# Sequence variants of a minibinder against a Nocardia methyltransferase

The target was an RRP8 family class I SAM-dependent methyltransferase from Nocardia, possibly just one domain of it.

Target sequence: MTEDPSEWHRYHDLYSQARQSWEVVPAYEFADWLNQRRRSCVVADLGCGQMLLADRVTADHTILAFDHVAIDERVTVCDIAEVPLDDASVDIAVLCLALMGRNHLDYLREAHRILPVDGFLWLCEPTSSIGDDEQRLGEVLAEYGFELHRARPAGQFMFVRAIKSDRVPGDTTTPIKLRTG

Starting binder: MSRLEKLTAKEVQELMWKFAEESNEMLDKMKEIGDKNSKEYKRYKRLWQKYYFRFKVAIAVLEEMMAKQ

This is the structural model for those sequences.
């Protein structure tokens, strides 16, 4: 069961008084990229929130939306470390502001499972949370079977694109965390 | 005047991080318990979902603020 609906209104009302905003909308950056693709993709939006990604995409893509709680009725409620998708069944896995939990490495493993080799991981987090050191980011992602292709700062966020490599991340037990804190 | 007080985006971001931390505390308790079928685990899971929901609401508000021009 999700949160009490009366609590949603209360917190939404409090937050709606805020006057300042982020410089970019992370989900929109991913959607805008998708809108310029020529090929239809199957996209898993892991930690989708209010589904801004799906709402913004206008090109012919399939957006499969998952979160631990449902703000929107279209959300498939599940543990995003264990989504109801087959191995290698999506083209792109998106972790947009989804890695603030202490179990965020489980989410990287699940994204790896549902992607084929050469499938894309798209990730966005505050730069204050994951840093701006591309070499470190690449090393952490490599431990989870991803090859870093691009890390781009925009506003207060770091946007990361990586590809599932054909290397198996099986024997490493190194507890390298993506978050710097 | 307190009824007219407004949260800034910075204040909403601070709440976002606070709720993330509170949700992480519940995850820690769930991990300590381990048995997903126990009443104790399920109680902390409900608390985790509550703090996670608040965290997601804070993100949604920040997104709405940025989407307005």
């Amino acid at each position: 069961m999700t949160e009490d609906p009366s609590e949603w209104h209360r917190y939404h009302d409090l937050y709606s008084q805020a006057r300042q905003s982020w410089e970019v909308v992370p989900a929109y950056e991913f959607a805008d990229w998708l809108n310029q693709r020529r090929r239809s993709c199957v996209v898993a939006d892991l930690g989708c929130g209010q589904m801004l990604l799906a709402d913004r995409v206008t090109a012919d893509h399939t957006i499969l939306a998952f979160d631990h709680v449902a703000i929107d009725e279209r959300v498939t409620v599940c543990d995003i470390a264990e989504v109801p998708l087959d191995d290698a069944s999506v083209d792109i896995a998106v972790l947009c502001l989804a890695l603030m939990g202490r179990n965020h490495l489980d989410y990287l493993r699940e994204a790896h499972r549902i992607l084929p080799v050469d499938g894309f991981l798209w990730l966005c987090e505050p730069t204050s949370s994951i840093g701006d050191d591309e070499q470190r980011l690449g090393e952490v992602l490599a431990e989870y079977g991803f090859e870093l292709h691009r890390a781009r700062p925009a506003g207060q966020f770091m946007f990361v694109r990586a590809i599932k490599s054909d290397r198996v991340p099986g024997d490493t037990t190194t507890p390298i965390k993506l978050r710097t804190g | 005047m307190s009824r007219l007080e407004k949260l800034t985006a910075k204040e909403v971001q601070e709440l976002m991080w606070k709720f993330a931390e509170e949700s992480n505390e519940m995850l820690d308790k769930m991990k300590e318990i381990g048995d997903k079928n126990s009443k104790e685990y399920k109680r902390y899971k409900r608390l985790w979902q509550k703090y996670y929901f608040r965290f997601k609401v804070a993100i949604a508000v920040l997104e709405e603020m940025m989407a307005k021009q």

All structures here were computed rather than measured, so every effect on binding is a prediction.

## 1. Alanine in place of Lys10

With alanine in place of the binder's Lys10, the variant was expected to bind about as well as the starting design. The lysine had no consistent partner, and alanine only grazed the target's Tyr15 and Ala18. The binder shifted, losing a hydrogen bond to target Trp22 and packing against Val24. The parent sequence, meaning the best design so far, stayed the same.

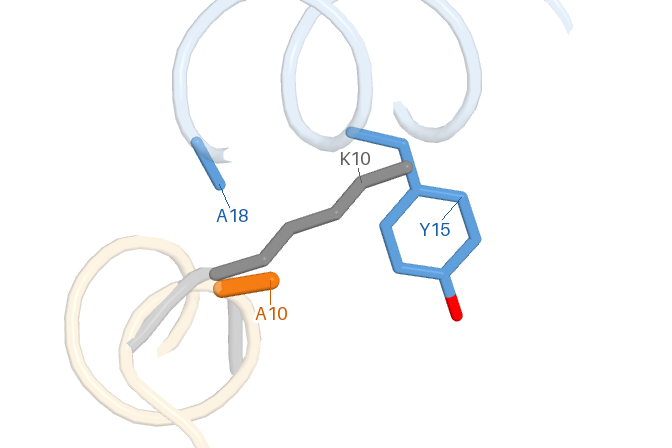
Alanine (orange) in place of Lys10 (gray, overlaid from the old binder), with target Tyr15 and Ala18 in blue. Dashes in these pictures mark polar contacts in a single prediction; only those that persist from model to model count as bonds in the text.

## 2. Asparagine in place of Lys31, isoleucine in place of Ala67

This variant, with asparagine at 31 and isoleucine at 67, was expected to be a much stronger binder. Neither residue at 31 made steady contact. At 67, in the second helix, alanine had rested against target Tyr28, and isoleucine reached Leu52 as well, while the binder shifted position. A larger hydrophobic side chain plausibly suited that patch, but the mutations were not tested separately. Both entered the parent sequence.

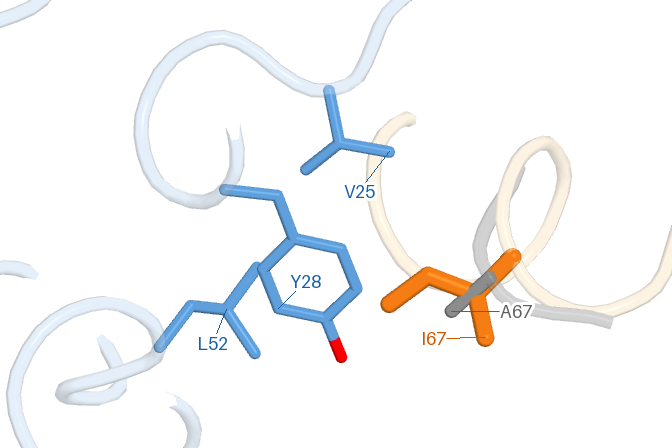
Isoleucine overlaid on the old Ala67, with target Val25, Tyr28 and Leu52.

## 3. Asparagine in place of Ala20

Asparagine in place of Ala20 was expected to make a stronger binder. Alanine, in the first helix, had no regular contact, whereas asparagine packed against target Met100 and hydrogen-bonded to its backbone. A small amide is well suited to pairing with an exposed loop backbone, which may explain the gain. As the binder moved, its Asn24 lost a bond to Met100, but its Glu21 and Asp28 gained contacts with target Arg102. The mutation was kept.

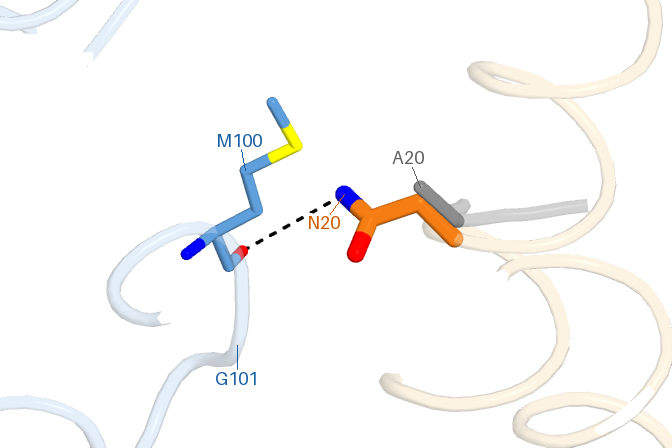
Asparagine in place of Ala20, with target Met100 and Gly101.

## 4. Tyrosine in place of Ala9

Tyrosine in place of Ala9 left expected binding about the same. A faint contact with target Ser21 gave way to a hydrogen bond with Gln156, but the binder's Leu62 and Glu63 stopped packing against target Trp22. Gain and loss may have cancelled, and alanine stayed.

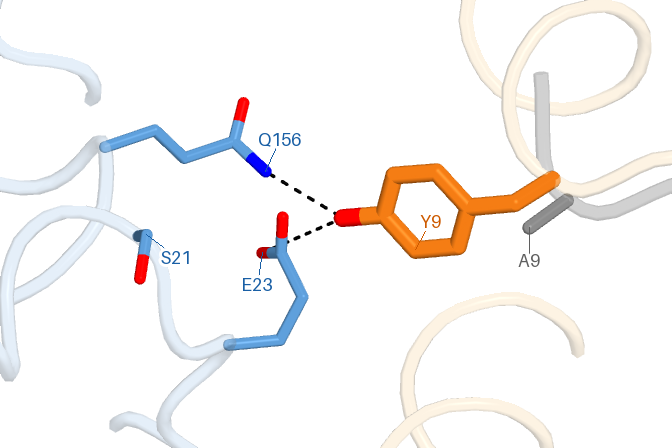
Tyrosine in place of Ala9, with target Ser21, Glu23 and Gln156.

## 5. Leucine in place of Trp17

Swapping in leucine for Trp17 was expected to give a comparable binder. The tryptophan had lain against target Met100 and Pro126, while leucine made no lasting contact. That packing was apparently dispensable, though the parent sequence retained tryptophan.

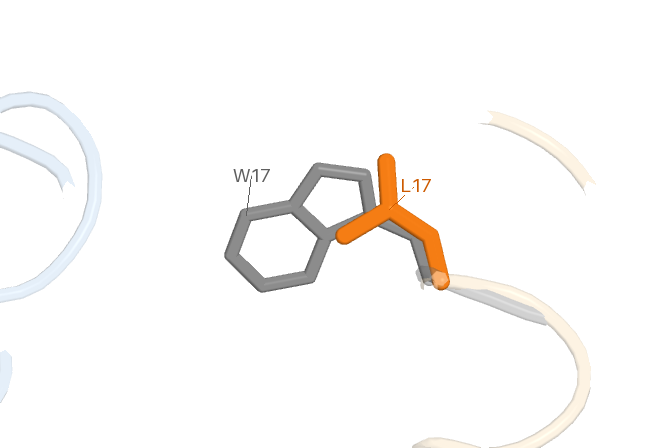
Leucine overlaid on the old Trp17, with no target residue near enough to draw.

## 6. Leucine in place of Tyr52

The variant with leucine in place of Tyr52 was expected to be a weaker binder. From the second helix, tyrosine had packed against target Asp67, His68 and Val69 and hydrogen-bonded to Asp67. Leucine held on to His68 and Val69 but has no hydroxyl to offer a carboxylate. New contacts elsewhere in the shifted complex apparently did not compensate, and the mutation was dropped.

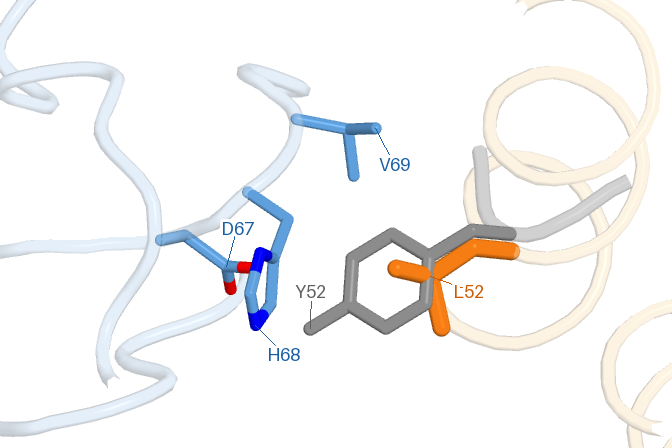
Leucine in place of Tyr52, with target Asp67, His68 and Val69.

## 7. Tyrosine in place of Asp28, serine in place of Trp48

Putting tyrosine at 28 and serine at 48 was expected to yield a much weaker binder. Asp28 had formed a salt bridge with target Arg102, and Trp48 had packed against target His68. The variant could not be placed reliably on the target, so its contacts were unknown. Losing the charge, the large ring or both could have been responsible. Neither mutation was kept.

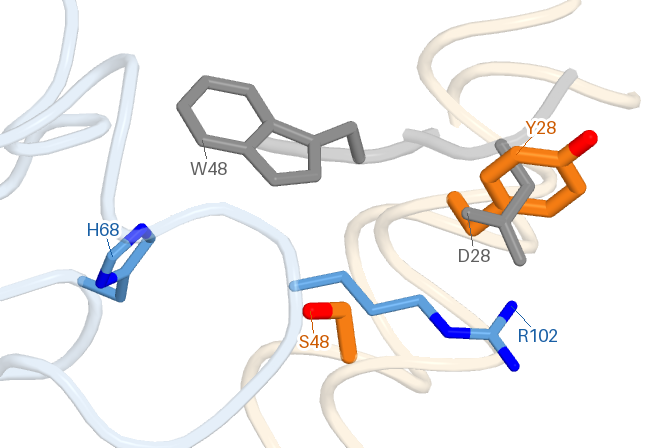
Tyrosine in place of Asp28 and serine in place of Trp48, with target His68 and Arg102.

## 8. Methionine in place of Leu62

Methionine in place of Leu62 made little difference to expected binding. Both side chains packed against target Trp22, which the binder's Met16 now touched too. The ring seemed to accept either hydrophobic partner, and leucine remained.

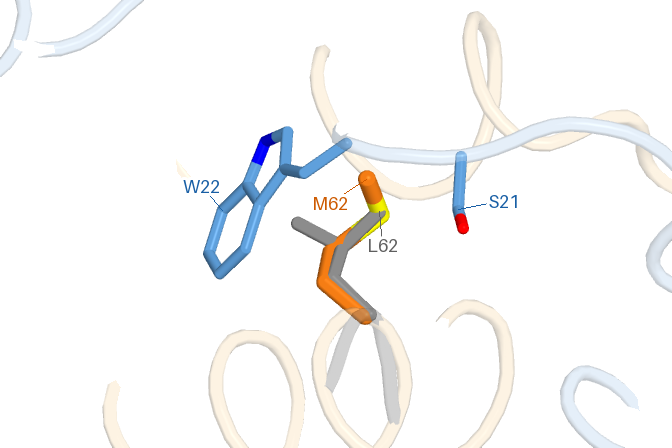
Methionine overlaid on the old Leu62, with target Ser21 and Trp22.

## 9. Asparagine in place of Tyr52

With asparagine in place of Tyr52, a much weaker binder was expected. The short amide made no bond to target Asp67 and only brushed His68 and Val69, and the binder's Asp28 lost its packing against target Arg102. Polarity without the ring's reach and surface was apparently not enough. Tyrosine stayed.

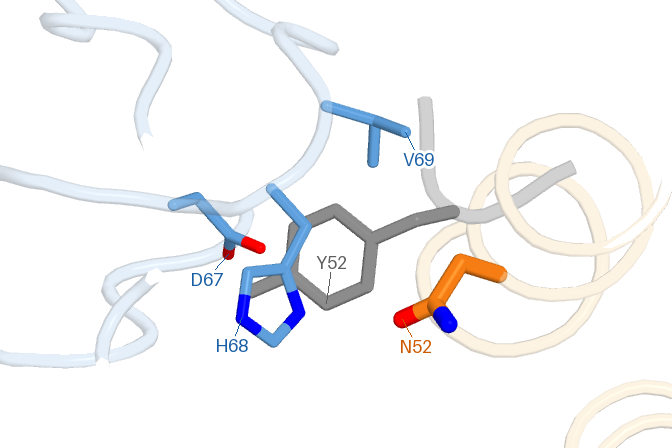
Asparagine in place of Tyr52, with target Asp67, His68 and Val69.

## 10. Tryptophan in place of Phe53

The variant carrying tryptophan in place of Phe53 was expected to roughly match the parent sequence. Phenylalanine had packed against target Val69 and Ile71, and tryptophan against Val69 alone. The bigger ring found no new partner and was not adopted.

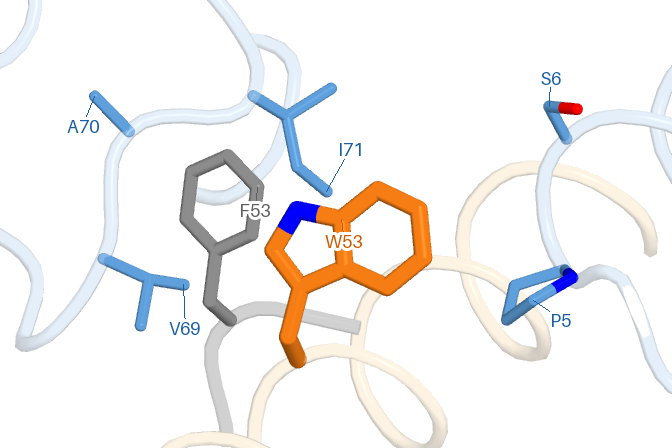
Tryptophan in place of Phe53, with target Pro5, Ser6, Val69, Ala70 and Ile71.

## 11. Arginine in place of Val57

Arginine in place of Val57 was expected to give neither a stronger nor a weaker binder. It turned a marginal contact with target Ile71 into real packing, but its charge gained no salt bridge. Valine was retained.

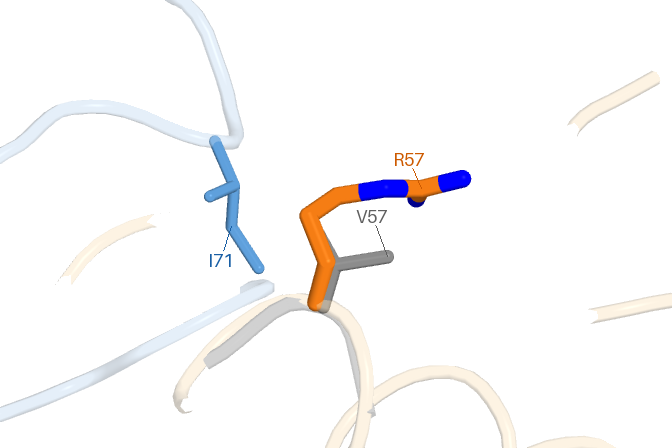
Arginine in place of Val57, with target Ile71.

## 12. Glutamine in place of Leu27

A stronger binder was expected with glutamine in place of Leu27. Leucine had only packed against target Asn103. Glutamine added packing against Arg102 and a hydrogen bond to the Asn103 backbone, so an amide probably suited this polar loop better. The binder also shifted: its Asn24 regained the bond to target Met100, its Asn31 bonded to Asn103 and its Met65 met Ala18, while its Glu21 lost the salt bridge to Arg102. This variant became the parent sequence.

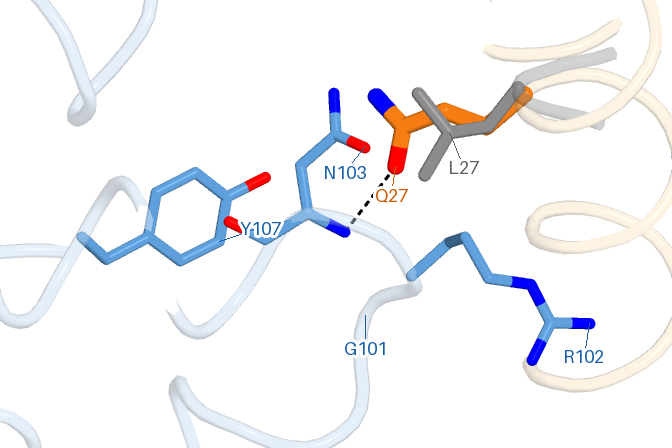
Glutamine in place of Leu27, with target Gly101, Arg102, Asn103 and Tyr107.

## 13. Leucine in place of Gln49

Expected binding was largely unchanged by leucine in place of Gln49. Glutamine had skimmed target His68 and Val69. Leucine packed against His68, but the binder moved and its Met65 left target Ala18, perhaps an even trade. The mutation was set aside.

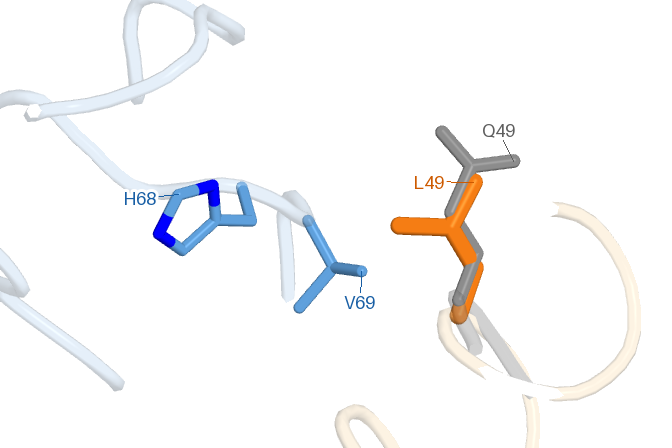
Leucine in place of Gln49, with target His68 and Val69.

## 14. Serine in place of Gln13, phenylalanine in place of Met16

Together, serine at 13 and phenylalanine at 16 were expected to give a binder of similar strength. Gln13 had hydrogen-bonded to target Trp22 and Gln156, whereas serine bonded to the Arg19 backbone. Phenylalanine packed against Trp22 and Met100, which methionine had hardly reached. In the shifted complex, the binder's Asn20 lost its bond to Met100. These changes may have offset one another, and neither mutation was carried forward.

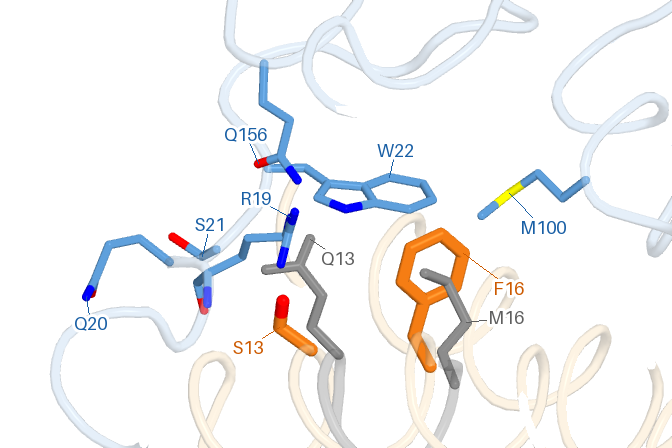
Serine in place of Gln13 and phenylalanine in place of Met16, with target Arg19, Gln20, Ser21, Trp22, Met100 and Gln156.

## 15. Isoleucine in place of Tyr52

Isoleucine in place of Tyr52 was expected to produce a much weaker binder. Of tyrosine's three target partners, only Val69 remained. The binder's Gln27 and Asn31 also lost contacts with target Asn103. All three replacements at 52 gave up the Asp67 bond, and leucine may have suffered least because it still packed against His68. The parent sequence kept tyrosine.

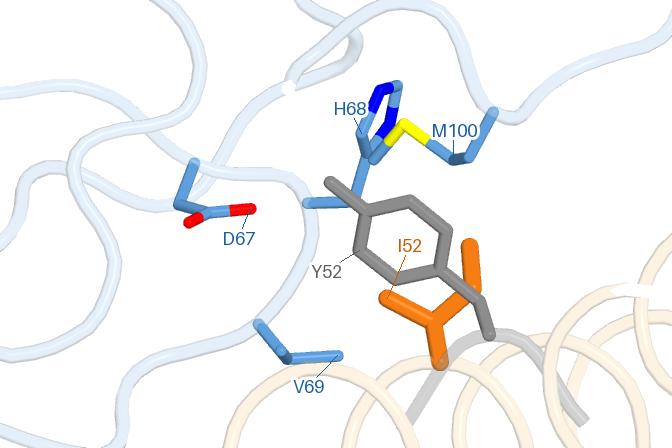
Isoleucine in place of Tyr52, with target Asp67, His68, Val69 and Met100.

## 16. Tyrosine in place of Ala9

On the parent sequence that now carried Gln27, tyrosine in place of Ala9 was again expected to bind about equally well. It exchanged packing against target Ser21 for a hydrogen bond to Gln156. The binder shifted toward new contacts with target Val25 and Phe157, but its Gln13, Leu62 and Glu63 lost contacts with Trp22. Alanine was retained.

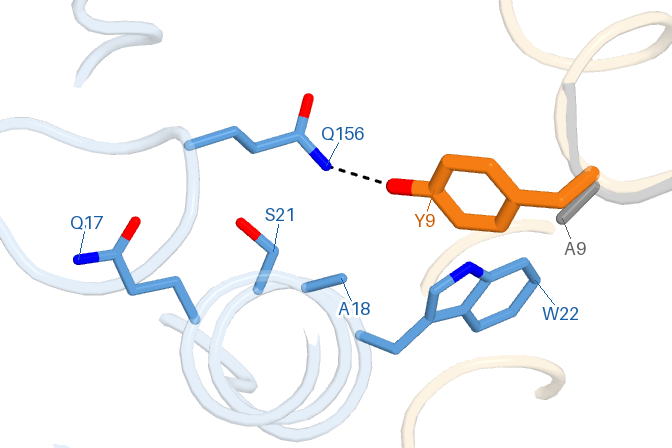
Tyrosine in place of Ala9, with target Gln17, Ala18, Ser21, Trp22 and Gln156.

## What the predictions favor

The best design was variant 12, carrying Asn20, Gln27, Asn31 and Ile67. It was expected to be a much stronger binder than the starting design, and its interface was modelled with confidence.

Final binder: MSRLEKLTAKEVQELMWKFNEESNEMQDKMNEIGDKNSKEYKRYKRLWQKYYFRFKVAIAVLEEMMIKQ

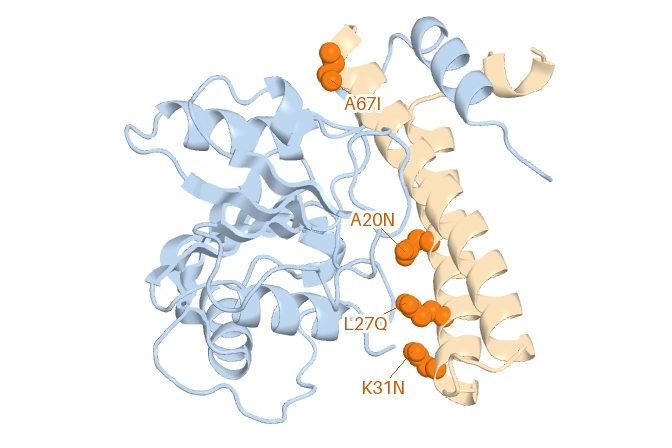
The final complex, with the target pale blue, the binder pale orange and the changed side chains as orange spheres.

Along the binder's first helix, the predictions favored amides at 20 and 27, hydrogen-bonding to the backbone of the target's Met100 to Asn103 loop, with Asn24 and Asn31 alongside. On the second helix, they favored tyrosine at 52, whose ring and hydroxyl suited target Asp67, His68 and Val69. Isoleucine at 67, against target Tyr28 and Leu52, belonged to the largest gain, though only together with Asn31.

Binder positions 9, 10, 13, 16, 17, 49, 53, 57 and 62 tolerated the mutations tried, without clear benefit. The predictions argued against aliphatic or short polar residues at 52, and against giving up the acidic Asp28 and aromatic Trp48 together.